Mutations in an antibody Fv against dihydroorotate dehydrogenase

Target, bacterial dihydroorotate dehydrogenase: MSVLIVGGDKLGKIPERLSKCGFSCIKHVSGRKCQNCRVDQRTDMVLVLTDYVGHNLCEVVKSKAKEKEIPVLFSRRSWSNIYKKLNFCGFLN

Starting Fv, with VH and VL each numbered sequentially: VH: QVQLQESGPGLVKPSETLSLTCTVSGSSISGSFWHWVRQPPGKGLEGLGVINPNGRTHYNSALMSRVTISKDNSKSQVSLKMSSLTAADTAVYYCARDFVLSADDVWGQGTTVTVSS VL: DIQMTQSPSSLSASLGDRVTISCSASQGIDYDLNWYQQKPDGTVKLLIYYANRLESGVPSRFSGSGSGTDYTLTISSLQPEDIATYYCQQWYQRVYTFGGGTKLEIK

Backbone model:
Amino acid sequence: MSVLIVGGDKLGKIPERLSKCGFSCIKHVSGRKCQNCRVDQRTDMVLVLTDYVGHNLCEVVKSKAKEKEIPVLFSRRSWSNIYKKLNFCGFLN
Amino acid sequence: QVQLQESGPGLVKPSETLSLTCTVSGSSISGSFWHWVRQPPGKGLEGLGVINPNGRTHYNSALMSRVTISKDNSKSQVSLKMSSLTAADTAVYYCARDFVLSADDVWGQGTTVTVSS
Amino acid sequence: DIQMTQSPSSLSASLGDRVTISCSASQGIDYDLNWYQQKPDGTVKLLIYYANRLESGVPSRFSGSGSGTDYTLTISSLQPEDIATYYCQQWYQRVYTFGGGTKLEIK
């Protein structure tokens, strides 16, 4: 599976933990560059780290993902919260 | 433009099974979450459940024994089945798209279902 | 089962008034809260997602705030088209739950 992470500068162990959940392709765009970001057609999910992404940028990301019919998850940069939402959305197992 | 249209019987007898279909135009349905929500006369909105992109479902705990949500990606249809109907199931039934997890950004017009003999 | 308590259940206000509607969850929901507007004809529209993010096409007089268990919808200057019933809704757990609704009328 492929994920685009939007926001934050340093992700800590989040990419490693996503890889263990089956995300073999992980891309990251910082919140500062997101206005020109592209959502690859092969992206299975966009993860927006809301701690670093304001309202206008959330709308830009949401619009781009909608064009490609790719789901967007909004979460704080907390692995427990990210994992809960991945499980709820059916991205785990 | 994405549009949702609910369809099904307007009148159903007690103890029978309700079957509703939400037909989606202007988008595929595979990448989104789909909700069914109902509103009894004079009352508030009640969520029935959701189906996620991979077909996994989550149901309202008070109704989960009676509710099944499914989808057919090739037909762009989301379906609701509810068994063992009573008069308390009389309501307007809505389908809605959740493209951003936890937010229904497009709603259908709703379809009225009356449960009566 | 997260219970959503919405207050007031009904409200009358004058045009131009600042209107505040409250929503309280039985446990912390970490901003996983939406606000919906239902017009008298039954049509439902998303206003606010993720507690404080304004949906595209929604007038800027609408705003959301809050954290933890307590959330607020504000209309900064009430307009005639704002006659509706407003619902909060949580998405923190797998099962959607809605507040009981707030019916807003213009005096």

The structures here are modeled rather than measured, so every effect on binding is a prediction.

1. With VH V100P + VL Y31D + VL S56K, predicted binding is about the same as for the starting design, which is kept. Proline preserves the valine's packing against target K62 and F74. VL Y31D gives up contact with target R76, apparently at little cost, and VL position 56 only grazes target E59 in either form.

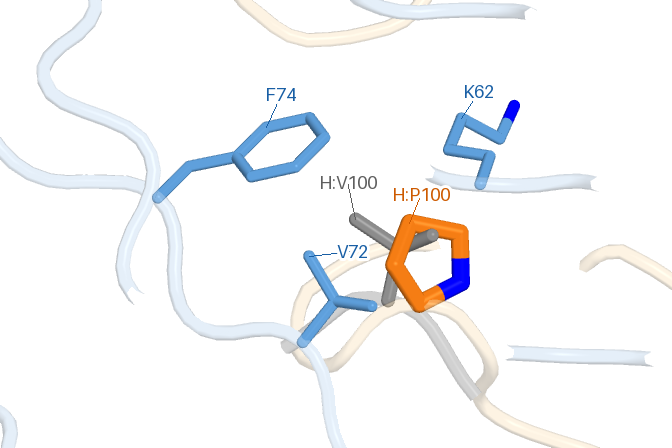
VH V100P beside target K62, V72 and F74, with the old side chain gray, the new one orange and target residues blue. These views use one predicted model apiece and draw its polar contacts as dashes; the description keeps to bonds found in a majority of the models.

2. VH H58M + VH F99R + VL Y49L produces a large predicted loss. The candidate cannot be placed reliably on the target. Originally, VH H58 hydrogen-bonds to the target F88 backbone, VH F99 lies against target A65, K66, E69 and I70, and VL Y49 against target E59, K62 and F74. Removing both packed rings is a plausible cause.

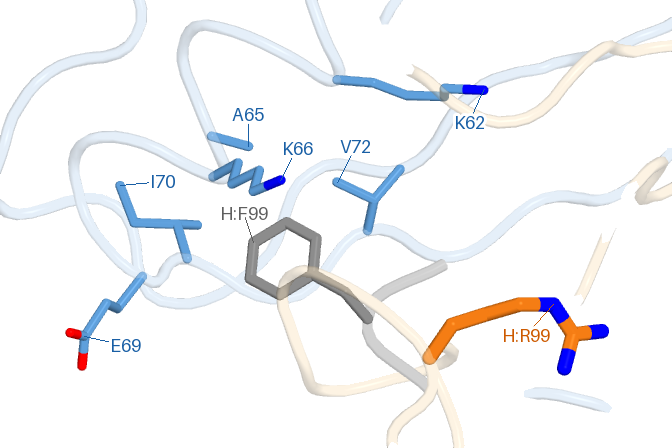
VH F99R with target A65, K66, E69 and I70.

3. Predicted affinity decreases with VL Y49H + VL W91Y. Histidine still contacts target K62 and F74, but hydrogen-bonds to K62 instead of E59. VL Y91 lacks the tryptophan's contact with target F88, and VH N54 and VH H58 lose their bonds to the target backbone. Either smaller ring could be responsible.

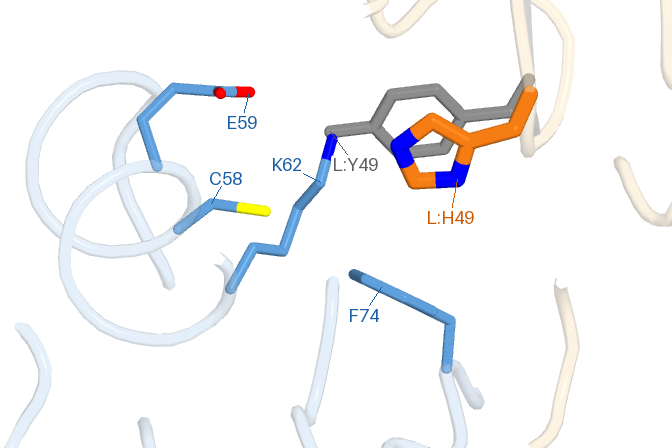
VL Y49H among target C58, E59, K62 and F74.

4. For VL Y31N + VL D32P + VL Y92F, computed binding goes down sharply. VL Y31's packing on target R76 disappears, as do VL D32's salt bridges to target K84 and K85 and VL Y92's backbone hydrogen bond to that K84. Besides removing a charge suited to this basic patch, proline may distort the loop.

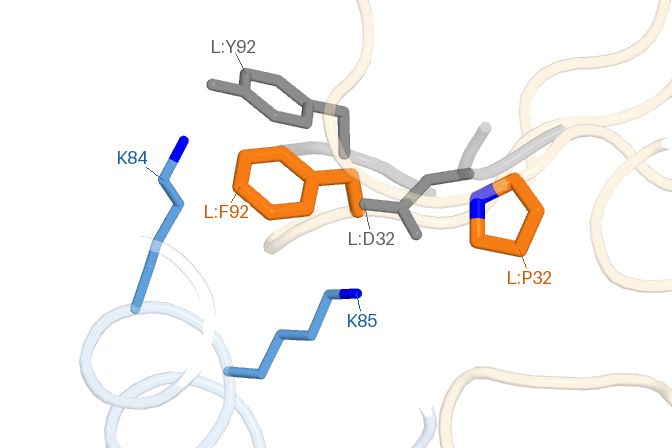
VL D32P + VL Y92F near target K84 and K85.

5. VH L101E + VL Y49I makes predicted binding much weaker. No dependable model of the complex emerges. VH L101 normally rests against target L73 and C89 while pairing its backbone with target V72. A carboxylate probably suits that nonpolar surface poorly, although the loss of VL Y49 may also contribute.

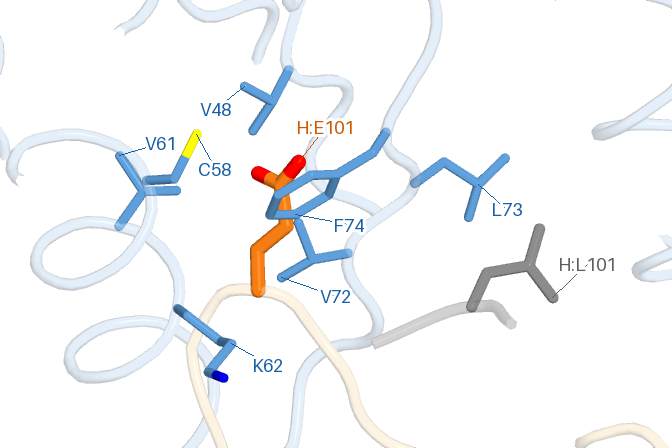
VH L101E, overlaid on the earlier design's pose, with target K62, V72, L73 and F74.

6. The predicted effect of VH S28R + VL D32S + VL L54A + VL Y92G is neutral. Arginine forms a salt bridge with target E69, while VL loses its bonds to target H55, K84 and K85. These changes may offset each other. Tolerance of serine at VL position 32 also hints that proline itself hurts candidate 4.

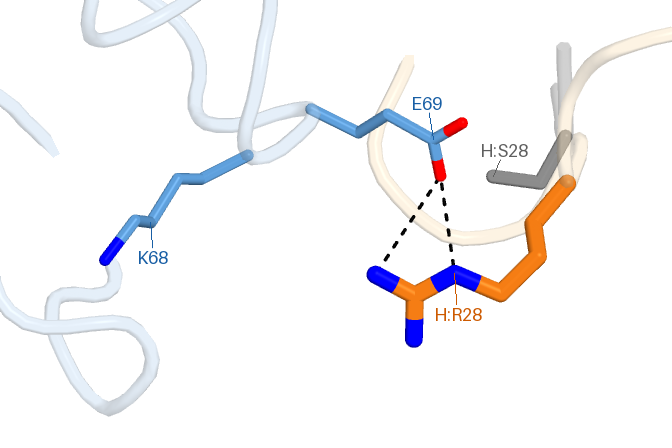
VH S28R beside target K68 and E69.

7. VH S28G + VH L101R + VL Y49N + VL R53K greatly decreases predicted affinity. VH R101 keeps the backbone bond to target V72 but not the packing on L73 and C89, suggesting that backbone pairing alone is insufficient. The other mutations remove hydrogen bonds to target E69, E59 and V53, so the cause is not isolated.

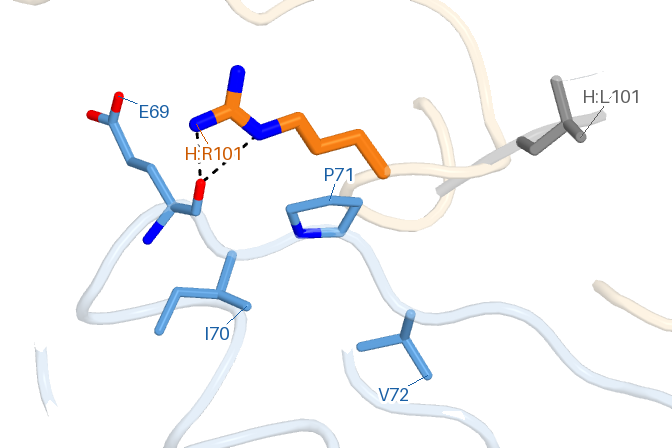
VH L101R with target E69, I70, P71 and V72, the old binder overlaid on the new pose.

8. Computed binding holds level with VH S27Q + VH N52F. Hydrogen bonds to target E69 and the C89 backbone are lost, but phenylalanine settles against target F88, C89 and G90. Nonpolar contact may compensate for the polar bonds.

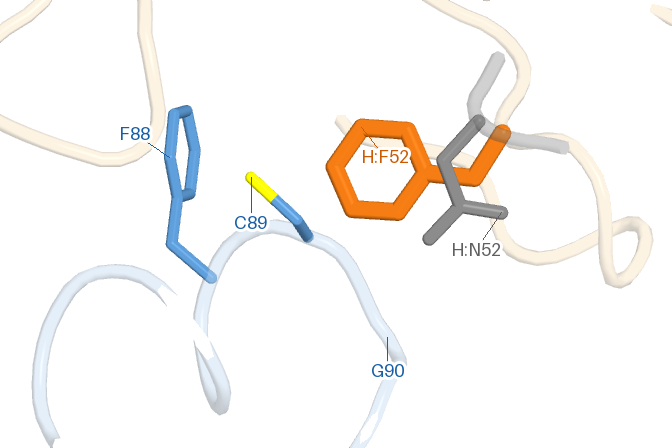
VH N52F with target F88, C89 and G90.

9. VH G31K + VH N54S leaves predicted affinity essentially unchanged. Lysine, like the glycine it replaces, only skims target E69 and P71. Serine drops the asparagine's hydrogen bond to the target G90 backbone, which therefore appears dispensable.

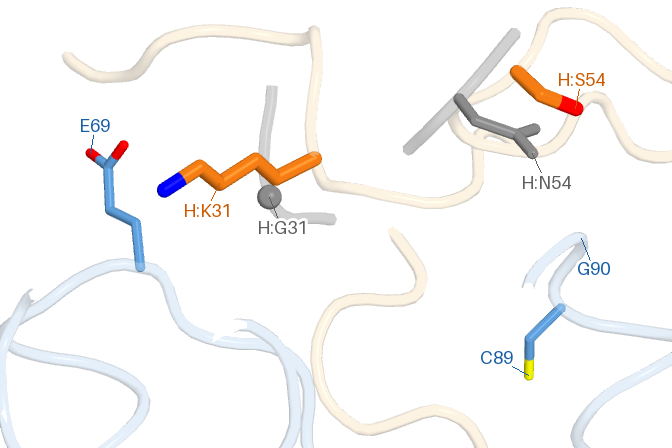
VH G31K + VH N54S near target E69, C89 and G90.

10. With VH L101E + VL D30S, the predicted effect is strongly negative. The bound arrangement is uncertain. VL Y49 is intact this time, strengthening the case against charge at VH position 101. However, the replaced VL D30 also supplies a salt bridge to target R76 and a hydrogen bond to target N81.

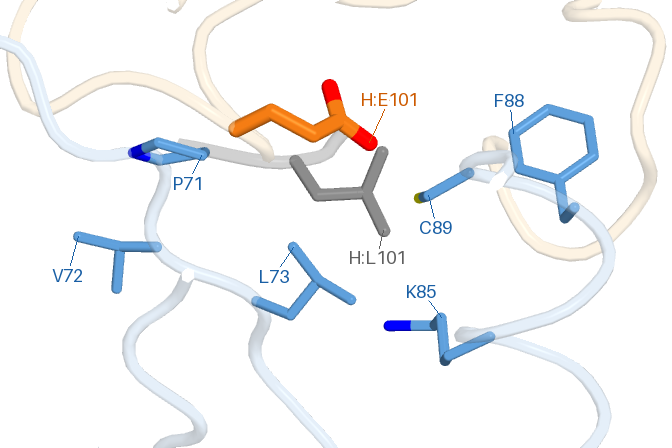
VH L101E with target V72, L73, F88 and C89.

11. VH N54S + VL R53Y + VL W91T + VL R94T brings no clear predicted gain or loss. VL Y53 exchanges a hydrogen bond to the target V53 backbone for packing on target H55. VL position 91 leaves target F88, but VL T94 still touches that ring and VH F33 now reaches it, perhaps making up the difference.

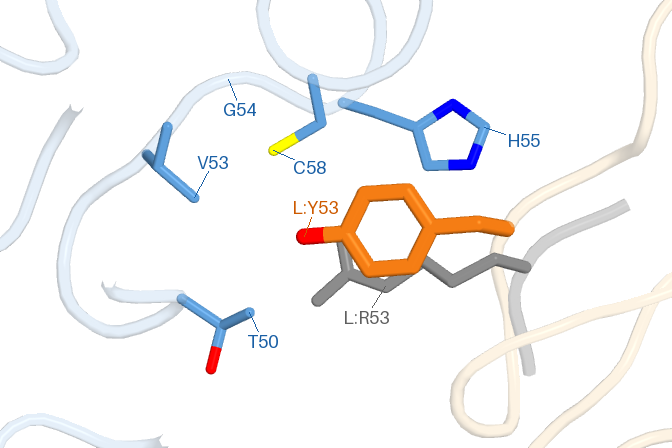
VL R53Y beside target V53, H55 and C58.

12. Predicted binding is little changed by VL L54M + VL W91F. The backbone hydrogen bond from VL position 54 to target H55 disappears, and the smaller ring at VL position 91 only brushes target F88. Neither original contact seems essential.

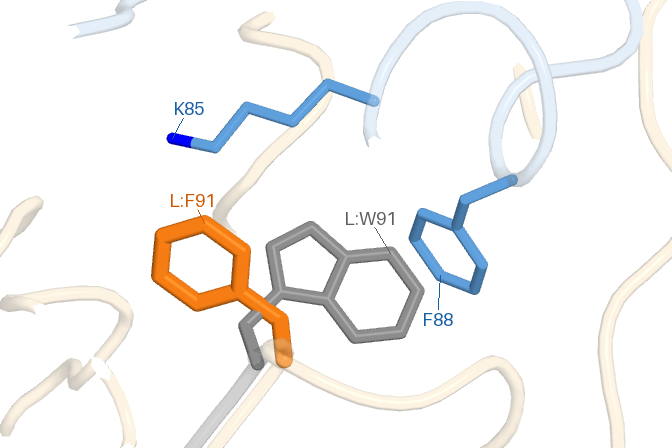
VL W91F with target K85 and F88.

13. For VH V100I + VL W91T, computed binding stays about the same. Packing by these positions on target K62, F74 and F88 is lost, while VL E55 gains a salt bridge to target K66 that may compensate.

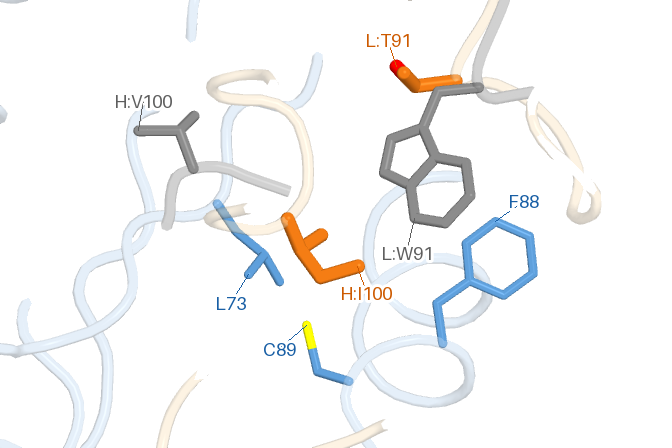
VH V100I + VL W91T with target L73, F88 and C89, the old binder overlaid on the new pose.

14. VH F99Y + VL Y31N + VL Y49Q + VL L54M gives a large predicted loss, and the starting Fv remains the best design so far. The modeled complex is too uncertain to reveal new contacts. Because mutations at VL positions 31 and 54 are tolerated elsewhere, suspicion falls on the missing VL Y49 ring or the hydroxyl added at VH position 99.

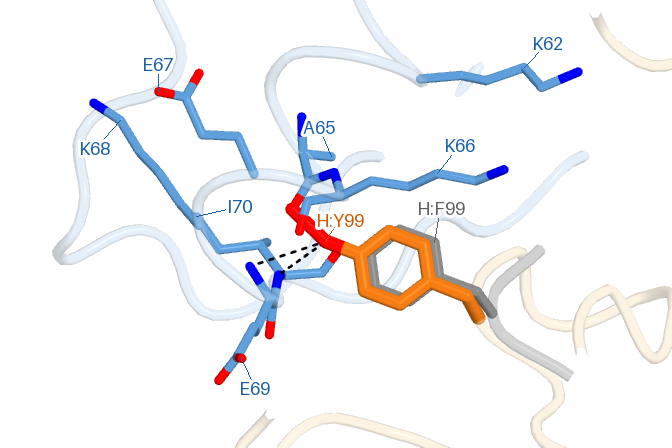
VH F99Y among target A65, K66, E69 and I70.

15. With VH F33L + VH P53I + VL R94D + VL Y96W, predicted affinity increases, making this the best design so far. Unlike proline, VH I53 has a backbone NH to donate; it forms a backbone hydrogen bond with target C89 and packs against C89, G90 and F91. This is the likeliest source of the gain, though it is not isolated. VH L33 adds contact with target F88, VL D94 retains it, and VL W96 makes no stable contact.

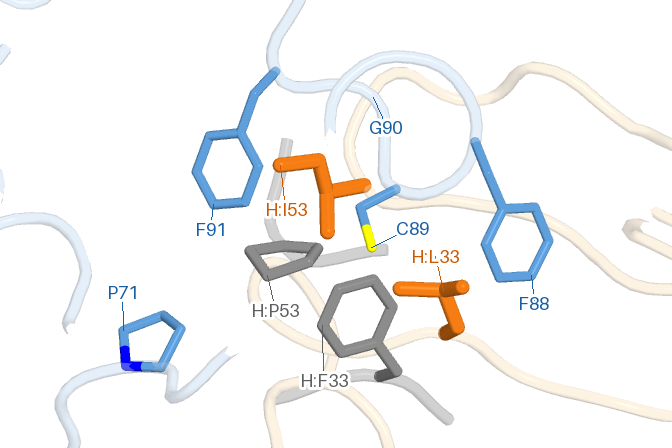
VH F33L + VH P53I with target F88, C89, G90 and F91.

16. Adding VH R56H + VL Y92S to candidate 15 has a neutral predicted effect, and neither mutation is kept. Histidine loses the arginine's hydrogen bond to target N87, while serine replaces packing on target K84 with an extra hydrogen bond. Elsewhere VH F99 gains contacts and VH L101 loses some, possibly balancing out.

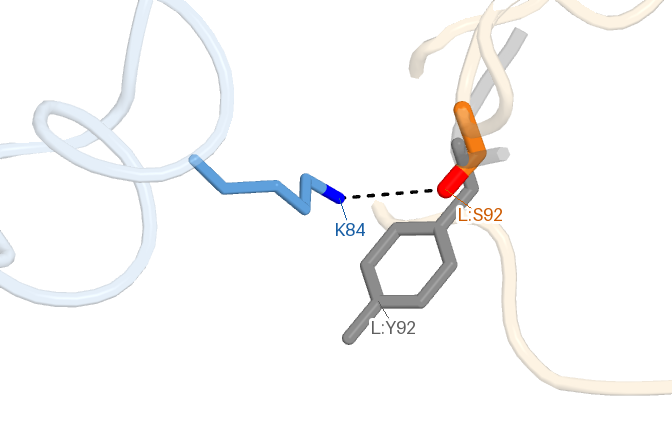
VL Y92S beside target K84.

17. VH S32F + VH N54S makes predicted binding stronger than in candidate 15, and both mutations are carried forward. Phenylalanine covers target E69 and P71 from a previously unengaged position, and VH R97 gains a salt bridge to that E69. VH S54 touches target G90 without the former hydrogen bond. Since VH N54S also occurs in two neutral candidates, the new ring is the more probable contributor.

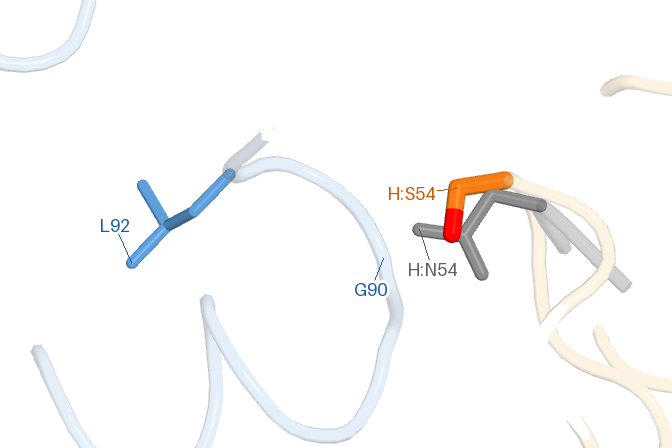
VH N54S with target G90 and L92.

18. When VH G31K + VH H58Y + VH V100I is added to candidate 17, computed binding goes up and the mutations are kept. VH position 100, by now against target P71 and C89, shifts to target V72. VH Y58 packs on target F88 as histidine does, and VH K31 stays peripheral. A better nonpolar fit is possible, but the contacts do not clearly explain the gain.

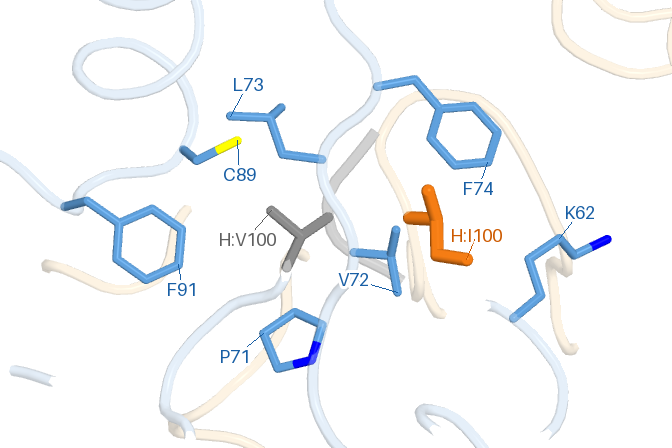
VH V100I with target P71, V72, L73 and C89.

Candidate 18 is the best design overall, combining the mutations of candidates 15, 17 and 18, and its predicted binding is much stronger than that of the starting Fv.

Its sequence: VH: QVQLQESGPGLVKPSETLSLTCTVSGSSISKFLWHWVRQPPGKGLEGLGVINISGRTYYNSALMSRVTISKDNSKSQVSLKMSSLTAADTAVYYCARDFILSADDVWGQGTTVTVSS VL: DIQMTQSPSSLSASLGDRVTISCSASQGIDYDLNWYQQKPDGTVKLLIYYANRLESGVPSRFSGSGSGTDYTLTISSLQPEDIATYYCQQWYQDVWTFGGGTKLEIK

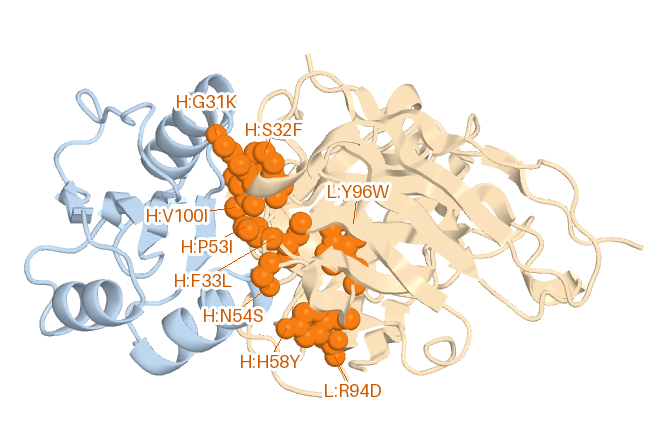
The whole final complex, with the target pale blue, the binder pale orange and side chains that differ from the start as orange spheres.

The predictions favor a nonpolar center bordered by complementary charges. VH L101 provides an aliphatic side chain for target L73, F88 and C89, VH F99 a ring for target A65, K66 and I70, and VL Y49 a hydrogen-bonding ring for target E59, K62 and F74. Every candidate altering one of these three has weaker predicted binding, though always alongside other mutations.

Predicted gains accompany wider nonpolar coverage: a ring at VH position 32 over target P71, leucine at VH 33 and tyrosine at VH 58 against target F88, and a hydrophobic residue with a free backbone NH at VH 53 beside target C89 to F91. At the edges, acidic VL D30, VL D32, VL E55 and VH D104 meet target R76, K85, K62 and K66, respectively, while VH R97 meets target E69. Several peripheral hydrogen bonds appear expendable. The predictions argue against charge at VH 101, replacement of VL Y49 and, less certainly, replacement of VH F99 or proline at VL 32.